User: The target is 16S rRNA (guanine(966)-N(2))-methyltransferase RsmD from unclassified Elusimicrobiota.

Target sequence: MKGSSIIGGELRRQRMGTVPKGLNTRPILARIKKSLFDILKARIEGSRFLDLFAGSGSVGLEALSRGSAKVVFVDSNSYCARWIETSLSKIAQHNSAVFKLGETKVMRHDIRGGLGWLHEEFDLIFSGAPYKDEKGHPLAFVQFLLETIQKHSLLAKDGWFIAQHSVRETFKAPEGWDFFRQERYGDTYLSFFRHVQ

Starting nanobody, numbered sequentially: QVQLQESGGGLVQAGGSLRVSCAASGRLSRNWLIAWFRQAPGKEREFLAAMTSSEITQYGDSVRGRFTISRDYAKNSVDLQLDGLRPEDTAVYYCAASEIVGRRDDEELYEYWGQGTQVTVSS

Structure prediction before any mutation:
Amino acid sequence: MKGSSIIGGELRRQRMGTVPKGLNTRPILARIKKSLFDILKARIEGSRFLDLFAGSGSVGLEALSRGSAKVVFVDSNSYCARWIETSLSKIAQHNSAVFKLGETKVMRHDIRGGLGWLHEEFDLIFSGAPYKDEKGHPLAFVQFLLETIQKHSLLAKDGWFIAQHSVRETFKAPEGWDFFRQERYGDTYLSFFRHVQ
Amino acid sequence: QVQLQESGGGLVQAGGSLRVSCAASGRLSRNWLIAWFRQAPGKEREFLAAMTSSEITQYGDSVRGRFTISRDYAKNSVDLQLDGLRPEDTAVYYCAASEIVGRRDDEELYEYWGQGTQVTVSS
């Protein structure tokens, strides 16, 4: 069991502890997270960041460290939500006197029911959805997320939605979306979407 | 209905070059995917290259460095430049298209297929 590390920003090299064994979470690989934030470098400072299927919060914590003005973490798992809250408390205790971090919010919701309960707009939305359900059946969230993000106007005009998903997942981007970038890391894609301009 | 038309095939000597073109008629969505495959007699269909509407490209391992996929905006086509041709490259070359994103080298992903253009490479 490995803990997460923050790669860059004001919190870099802070150790967040080991996620408990048996927690149903798929942590982003360090090299994928590094590549993601290299790509987002020009867009992260001052951003409103949404971390869907947040798990340990590794991606959202990285965004916070790199200067996002607000980070919202969403996960339905109560252990993940508590882990993220504890991580944020440790960060506040050890760092608040040194530098000012953006606003954070942890929301426990089942994303499979849609995002109609979320009433704000984001500049960057990341999804780390699981590839399989509890029974091992393949999941496919990219199409669903594109539809619900669009339906509820969650993405700012110039914002980006980024999905981490299996290379085996298929989707058809709905009208109004521009699928403009994709990076492959073994069996994982990062797929990048924006509004058609 | 989307229809695909390949052109540019023919006979060429080993070491030579050809450009094959894929023109689509009908309406693809904004987020389309076009790929080139080939099939030699008695062999399985082989993935060569693919391009998305945002010009994300992918190449099959056997043709990397020799074949180049590109978009020709004047002809509204997706072209495959075939360089350093060998007799083993002799095949029918097919254009395929999809509006579904997935594994681009998987022929089952592709909804629309052209009739093919013959490329023959002589010694």

Advisor: All structures and binding effects here are computed predictions, not experimental measurements.

User: Nanobody S54 hydrogen-bonds to target F179's backbone and touches F180, while nanobody I100 rests on target T170. How does S54K with I100V alter binding?

Advisor: It sharply erodes predicted binding. No reliable pose emerges, and neither change can be blamed alone.

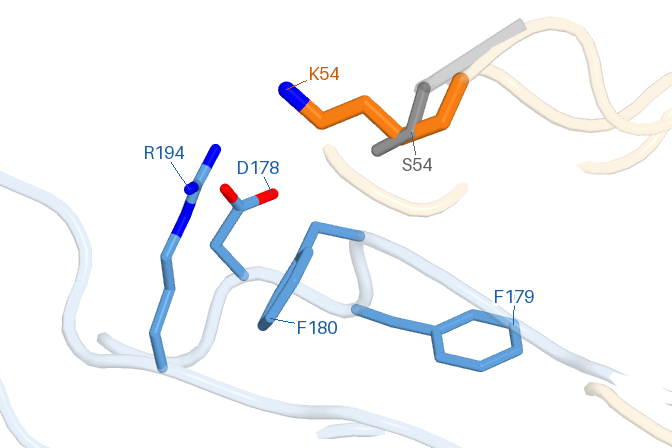
S54K near target D178, F179, F180 and R194, with the old side chain gray, the new orange and target residues blue. Only one of the repeated predictions is pictured each time, with dashes for its possible hydrogen bonds; a bond that most other predictions lack is treated as absent in the text.

User: Nanobody I56 touches target R181. Nanobody V101 lies against target F171 and F179, sharing a backbone hydrogen bond with F171. Is I56S with V101E affinity-enhancing, affinity-reducing or neutral?

Advisor: Strongly affinity-reducing, as modelled. The pose is uncertain, but burying glutamate against two phenylalanines could be costly.

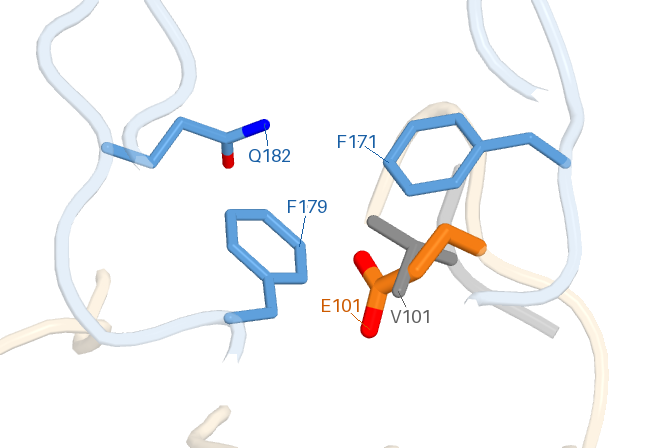
V101E beside target F171, F179 and Q182.

User: Nanobody G102 grazes target V167, E169, T170 and Y189. Does G102Y bind more tightly or more loosely than the baseline?

Advisor: Far more loosely, the prediction says, with no dependable pose. The CDR3 loop may need glycine's small size or flexibility here.

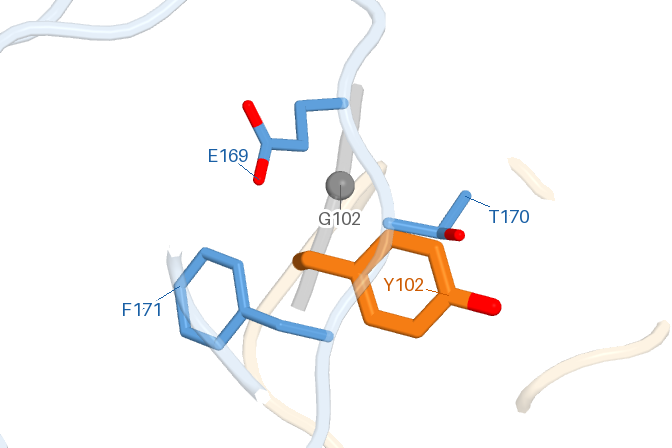
G102Y beside target E169, T170 and F171.

User: Nanobody E99 forms a salt bridge with target K172. Does E99V, paired with G102F at that glycine, reduce binding?

Advisor: Yes, predicted binding drops steeply, leaving no clear pose. Losing the charge pair, crowding the loop, or both could be responsible.

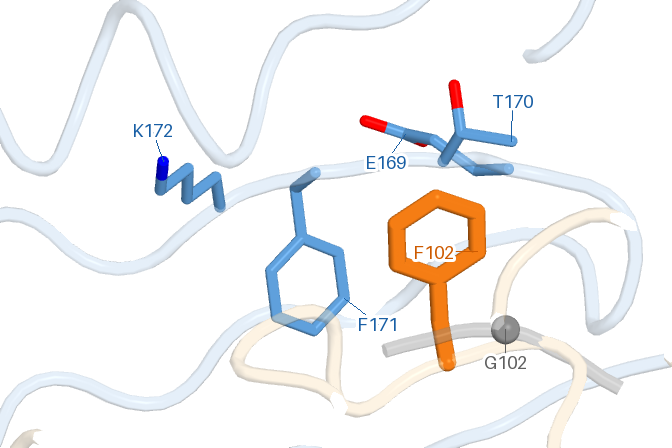
G102F near target E169, T170, F171 and K172.

User: Nanobody R103 sits near the like-charged target R168, and nanobody R104 hydrogen-bonds to target Q182. What does R103D with R104L do?

Advisor: It weakens computed binding. D103 forms a salt bridge with target R168 and nanobody I56 gains contact with target Q182, but L104 only brushes target Y189. Losing the hydrogen bond may outweigh those gains.

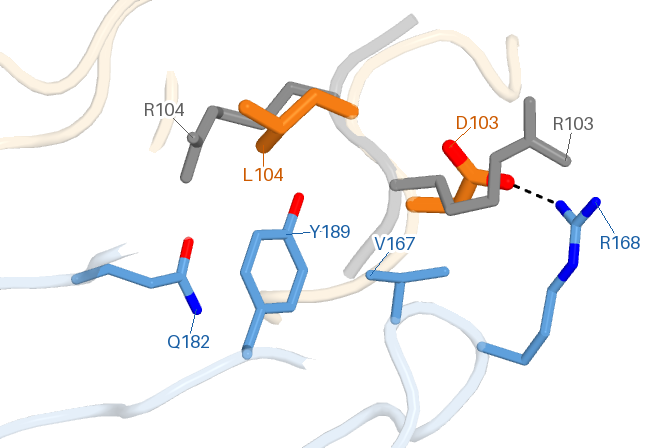
R103D and R104L with target V167, R168, Q182 and Y189.

User: How would you classify S54Y with E99W, replacing the serine bonded to target F179 and the glutamate paired with target K172?

Advisor: Strongly affinity-reducing in the prediction. Tryptophan cannot keep the salt bridge, but with two changes and no trustworthy pose, the cause stays open.

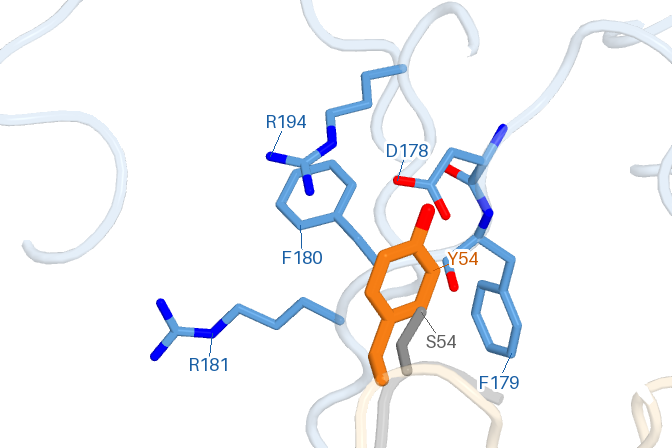
S54Y laid onto the earlier design's pose, near target D178, F179, F180, R181 and R194.

User: I56V trims the CDR2 side chain touching target R181. Is this mutant tighter or looser than the baseline?

Advisor: Much looser, as computed, and its placement is unresolved. Only one carbon is removed, which suggests that isoleucine's reach matters.

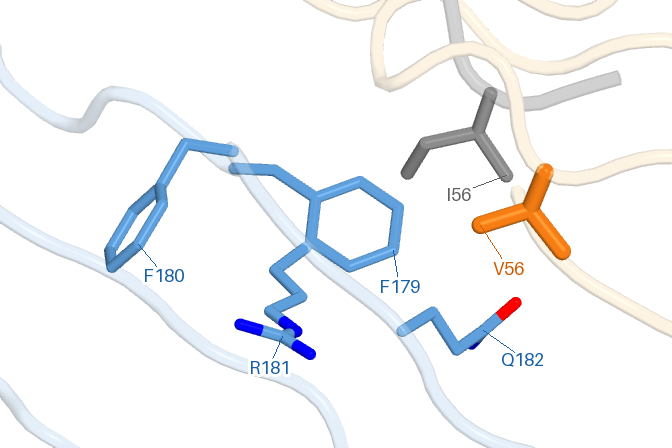
I56V beside target F179, F180, R181 and Q182.

User: Does I56D, at that same contact with target R181, reduce binding?

Advisor: Yes, a large loss is predicted, with no convincing pose. Aspartate could in principle pair with arginine, but nonpolar packing seems more valuable here.

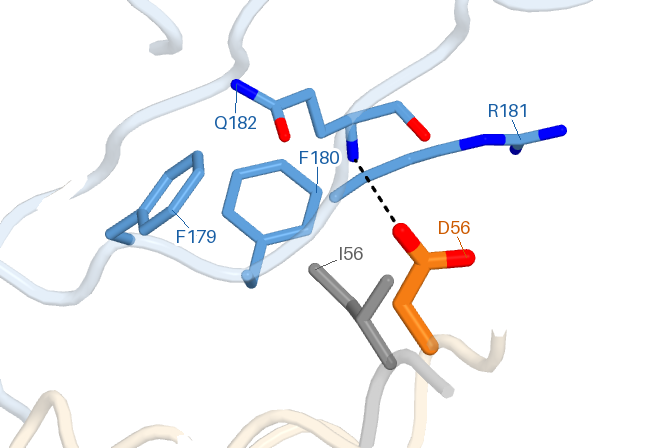
I56D beside target F179, F180, R181 and Q182.

User: How does I56L, again replacing the isoleucine against target R181, affect binding?

Advisor: It erodes modelled binding, though less severely. Leucine rests on target Q182 instead, so side-chain shape probably matters alongside hydrophobicity.

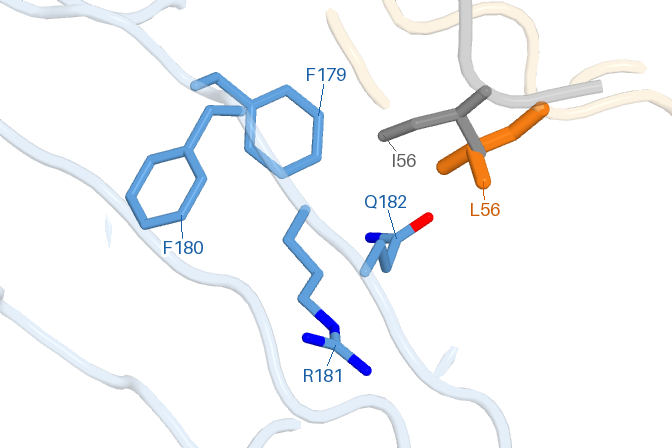
I56L beside target F179, F180, R181 and Q182.

User: Classify S54N with V101R, which replace the serine by target F179 and F180 and the valine against target F171 and F179.

Advisor: Expected to be strongly affinity-reducing. No reliable pose shows why, though arginine, like glutamate, may be too polar for that aromatic patch.

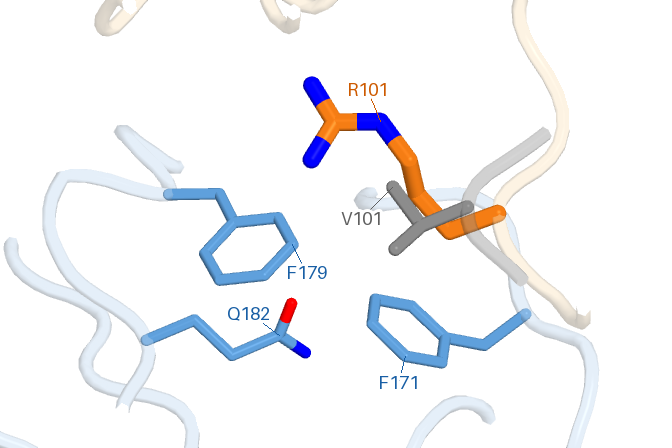
V101R near target F171, F179 and Q182.

User: Nanobody N31, in CDR1, touches target A173 and hydrogen-bonds to the backbone of W177 and F179. Is N31W tighter or looser when combined with R103K, near target R168?

Advisor: Far looser by prediction, with the pose undetermined. Tryptophan probably cannot reproduce asparagine's hydrogen bonds, although R103K may contribute.

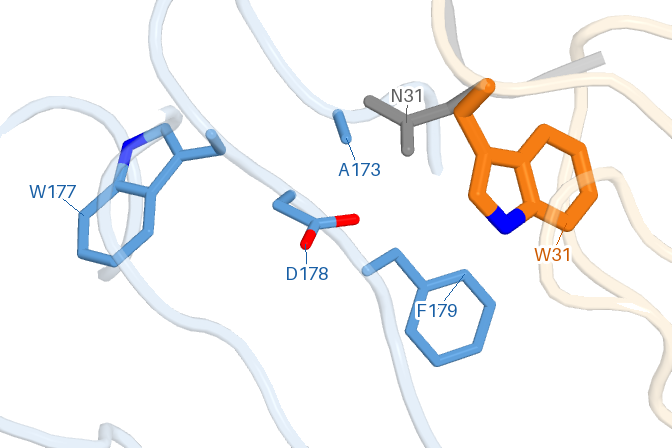
N31W among target A173, W177, D178 and F179.

User: What does S54F with E99D do, given the serine's bond to target F179 and the glutamate's bridge to target K172?

Advisor: It boosts predicted binding and becomes the baseline. F54 trades the hydrogen bond for packing against target D178, F179 and F180, while D99 keeps the salt bridge. The broader packing may help, but neither change is tested alone.

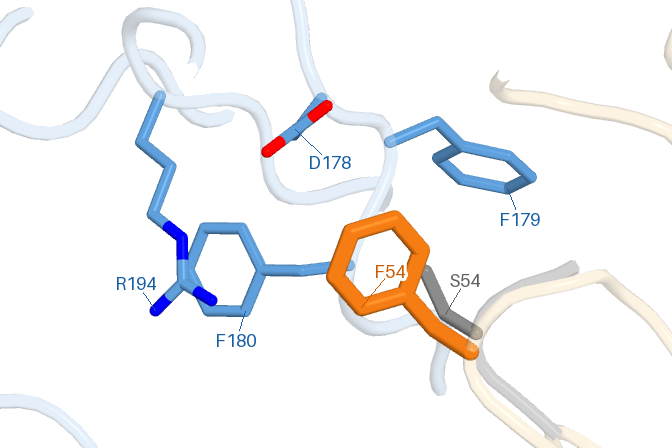
S54F near target D178, F179, F180 and R194.

User: In this baseline, nanobody I100 only skims target T170 and F171, and nanobody R104 hydrogen-bonds to target Q182. How does I100W with R104Y rate?

Advisor: Affinity-enhancing, as modelled, so both changes carry forward. W100 spreads over target Q143, T170, F171 and K172. Y104 keeps the bond to target Q182 and leans on Y189. Either ring, or both, may help by covering underused surface.

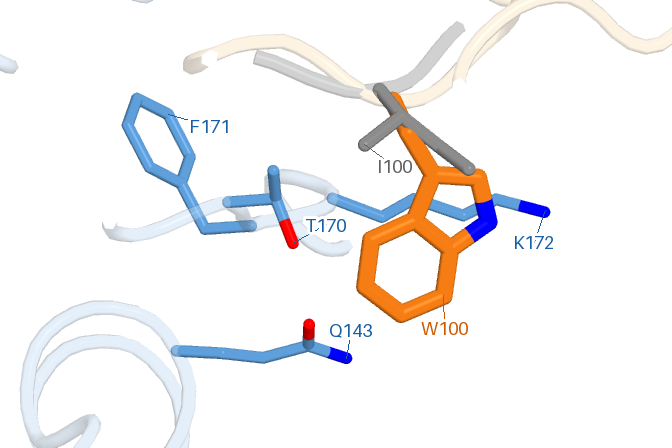
I100W with target Q143, T170, F171 and K172.

User: V101F replaces the valine against target F171 and F179. Does this mutant bind more tightly or more loosely?

Advisor: More tightly in the prediction, making it the new baseline. F101 keeps the backbone bond and both aromatic partners, plausibly filling the patch better.

Elsewhere, nanobody N31 gains contact with target A173, nanobody Q58 hydrogen-bonds to target R184, and nanobody R103 forms a backbone bond with target V167. In exchange, D99 loses its bridge to target K172, W100 its packing on target Q143, and Y104 its packing on target Y189.

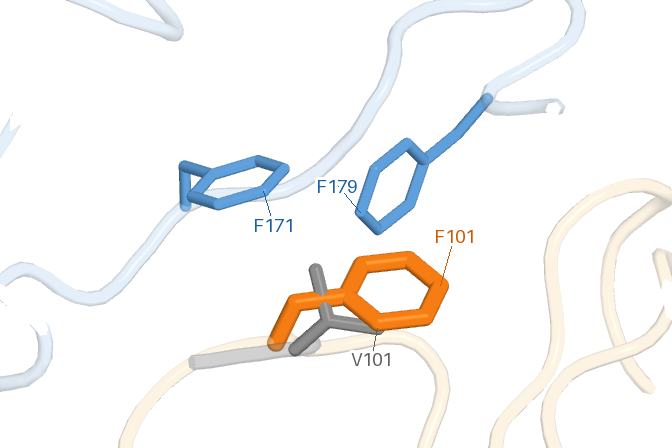
V101F beside target F171 and F179.

User: Nanobody F101 lies on those target phenylalanines, and nanobody Y104 bonds to target Q182. Does F101Y with Y104N reduce binding?

Advisor: Yes, computed binding falls greatly. Y101 retains the same contacts, but N104 finds no steady partner. Nanobody Q58 loses its bonds to target R184 and Y189, as does nanobody R103 to target V167. Asparagine may be too short, or the added hydroxyl at 101 may be poorly accommodated.

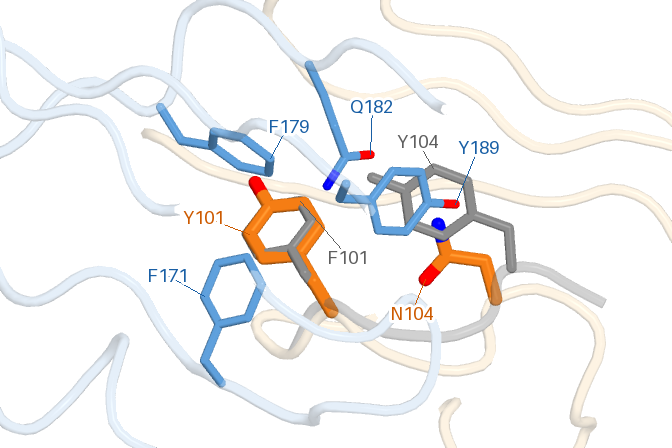
F101Y and Y104N with target F171, F179, Q182 and Y189.

User: Nanobody L109 lightly brushes target T170. What happens when L109I accompanies Y104R, replacing the tyrosine bonded to target Q182?

Advisor: Predicted binding weakens, so the baseline stays. R104 still bonds to target Q182, while I109 has no stable contact. Nanobody N31 shifts its packing from target A173 to F179, nanobody F54 shifts from target D178 toward R181 and Q182, and nanobody I56 loses target F179. These rearrangements do not clearly explain the loss.

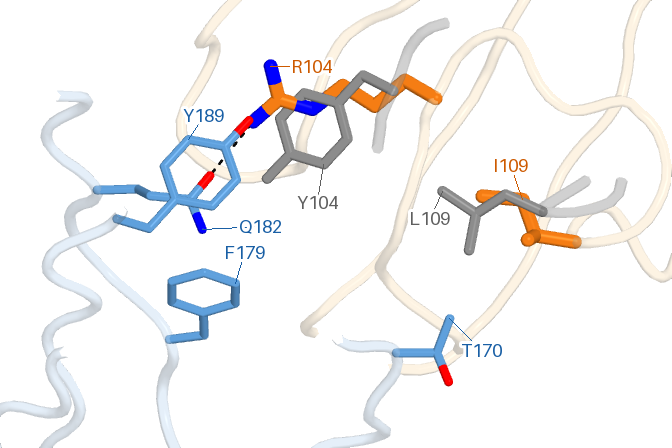
Y104R and L109I with target T170, F179, Q182 and Y189.

User: Which design is best overall?

Advisor: The mutant carrying S54F, E99D, I100W, V101F and R104Y. It is predicted to bind far better than the start, with a confidently modelled interface.

Final sequence: QVQLQESGGGLVQAGGSLRVSCAASGRLSRNWLIAWFRQAPGKEREFLAAMTSFEITQYGDSVRGRFTISRDYAKNSVDLQLDGLRPEDTAVYYCAASDWFGRYDDEELYEYWGQGTQVTVSS

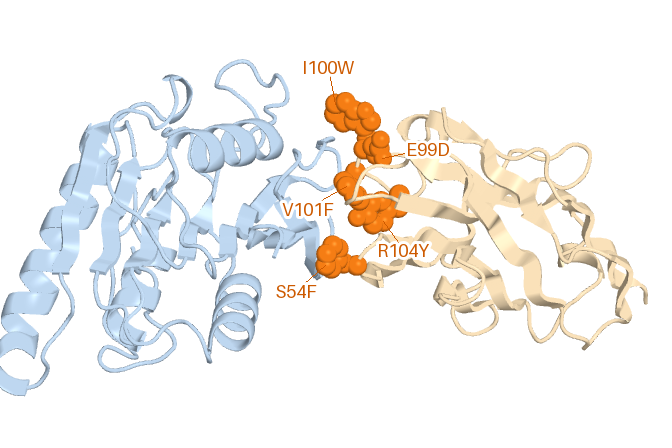
The final complex, with the target pale blue, the nanobody pale orange and side chains that differ from the start as orange spheres.

User: What does this target want from a binder?

Advisor: The predictions favor aromatic packing around target F171 and F179, supplied by nanobody F54, W100 and F101. Only F101's benefit is isolated by a single change. Nanobody position 56 does best with isoleucine, which ends up against target F179, R181 and Q182.

Polar contacts surround this core. Nanobody R30 pairs with target D178, N31's amide bonds to the target backbone at W177 and F179, and Q58 bonds to target R184 and Y189. Nanobody positions 101 and 103 make backbone bonds to target F171 and V167. Position 104 appears to need a long hydrogen-bonding side chain, such as tyrosine, that reaches target Q182.

The predictions argue against shortening nanobody I56 or putting a ring in place of G102. Less certainly, because the evidence comes from paired changes, they disfavor charge at 101, tryptophan at 31, nonpolar residues at 99, and leucine or asparagine at 104.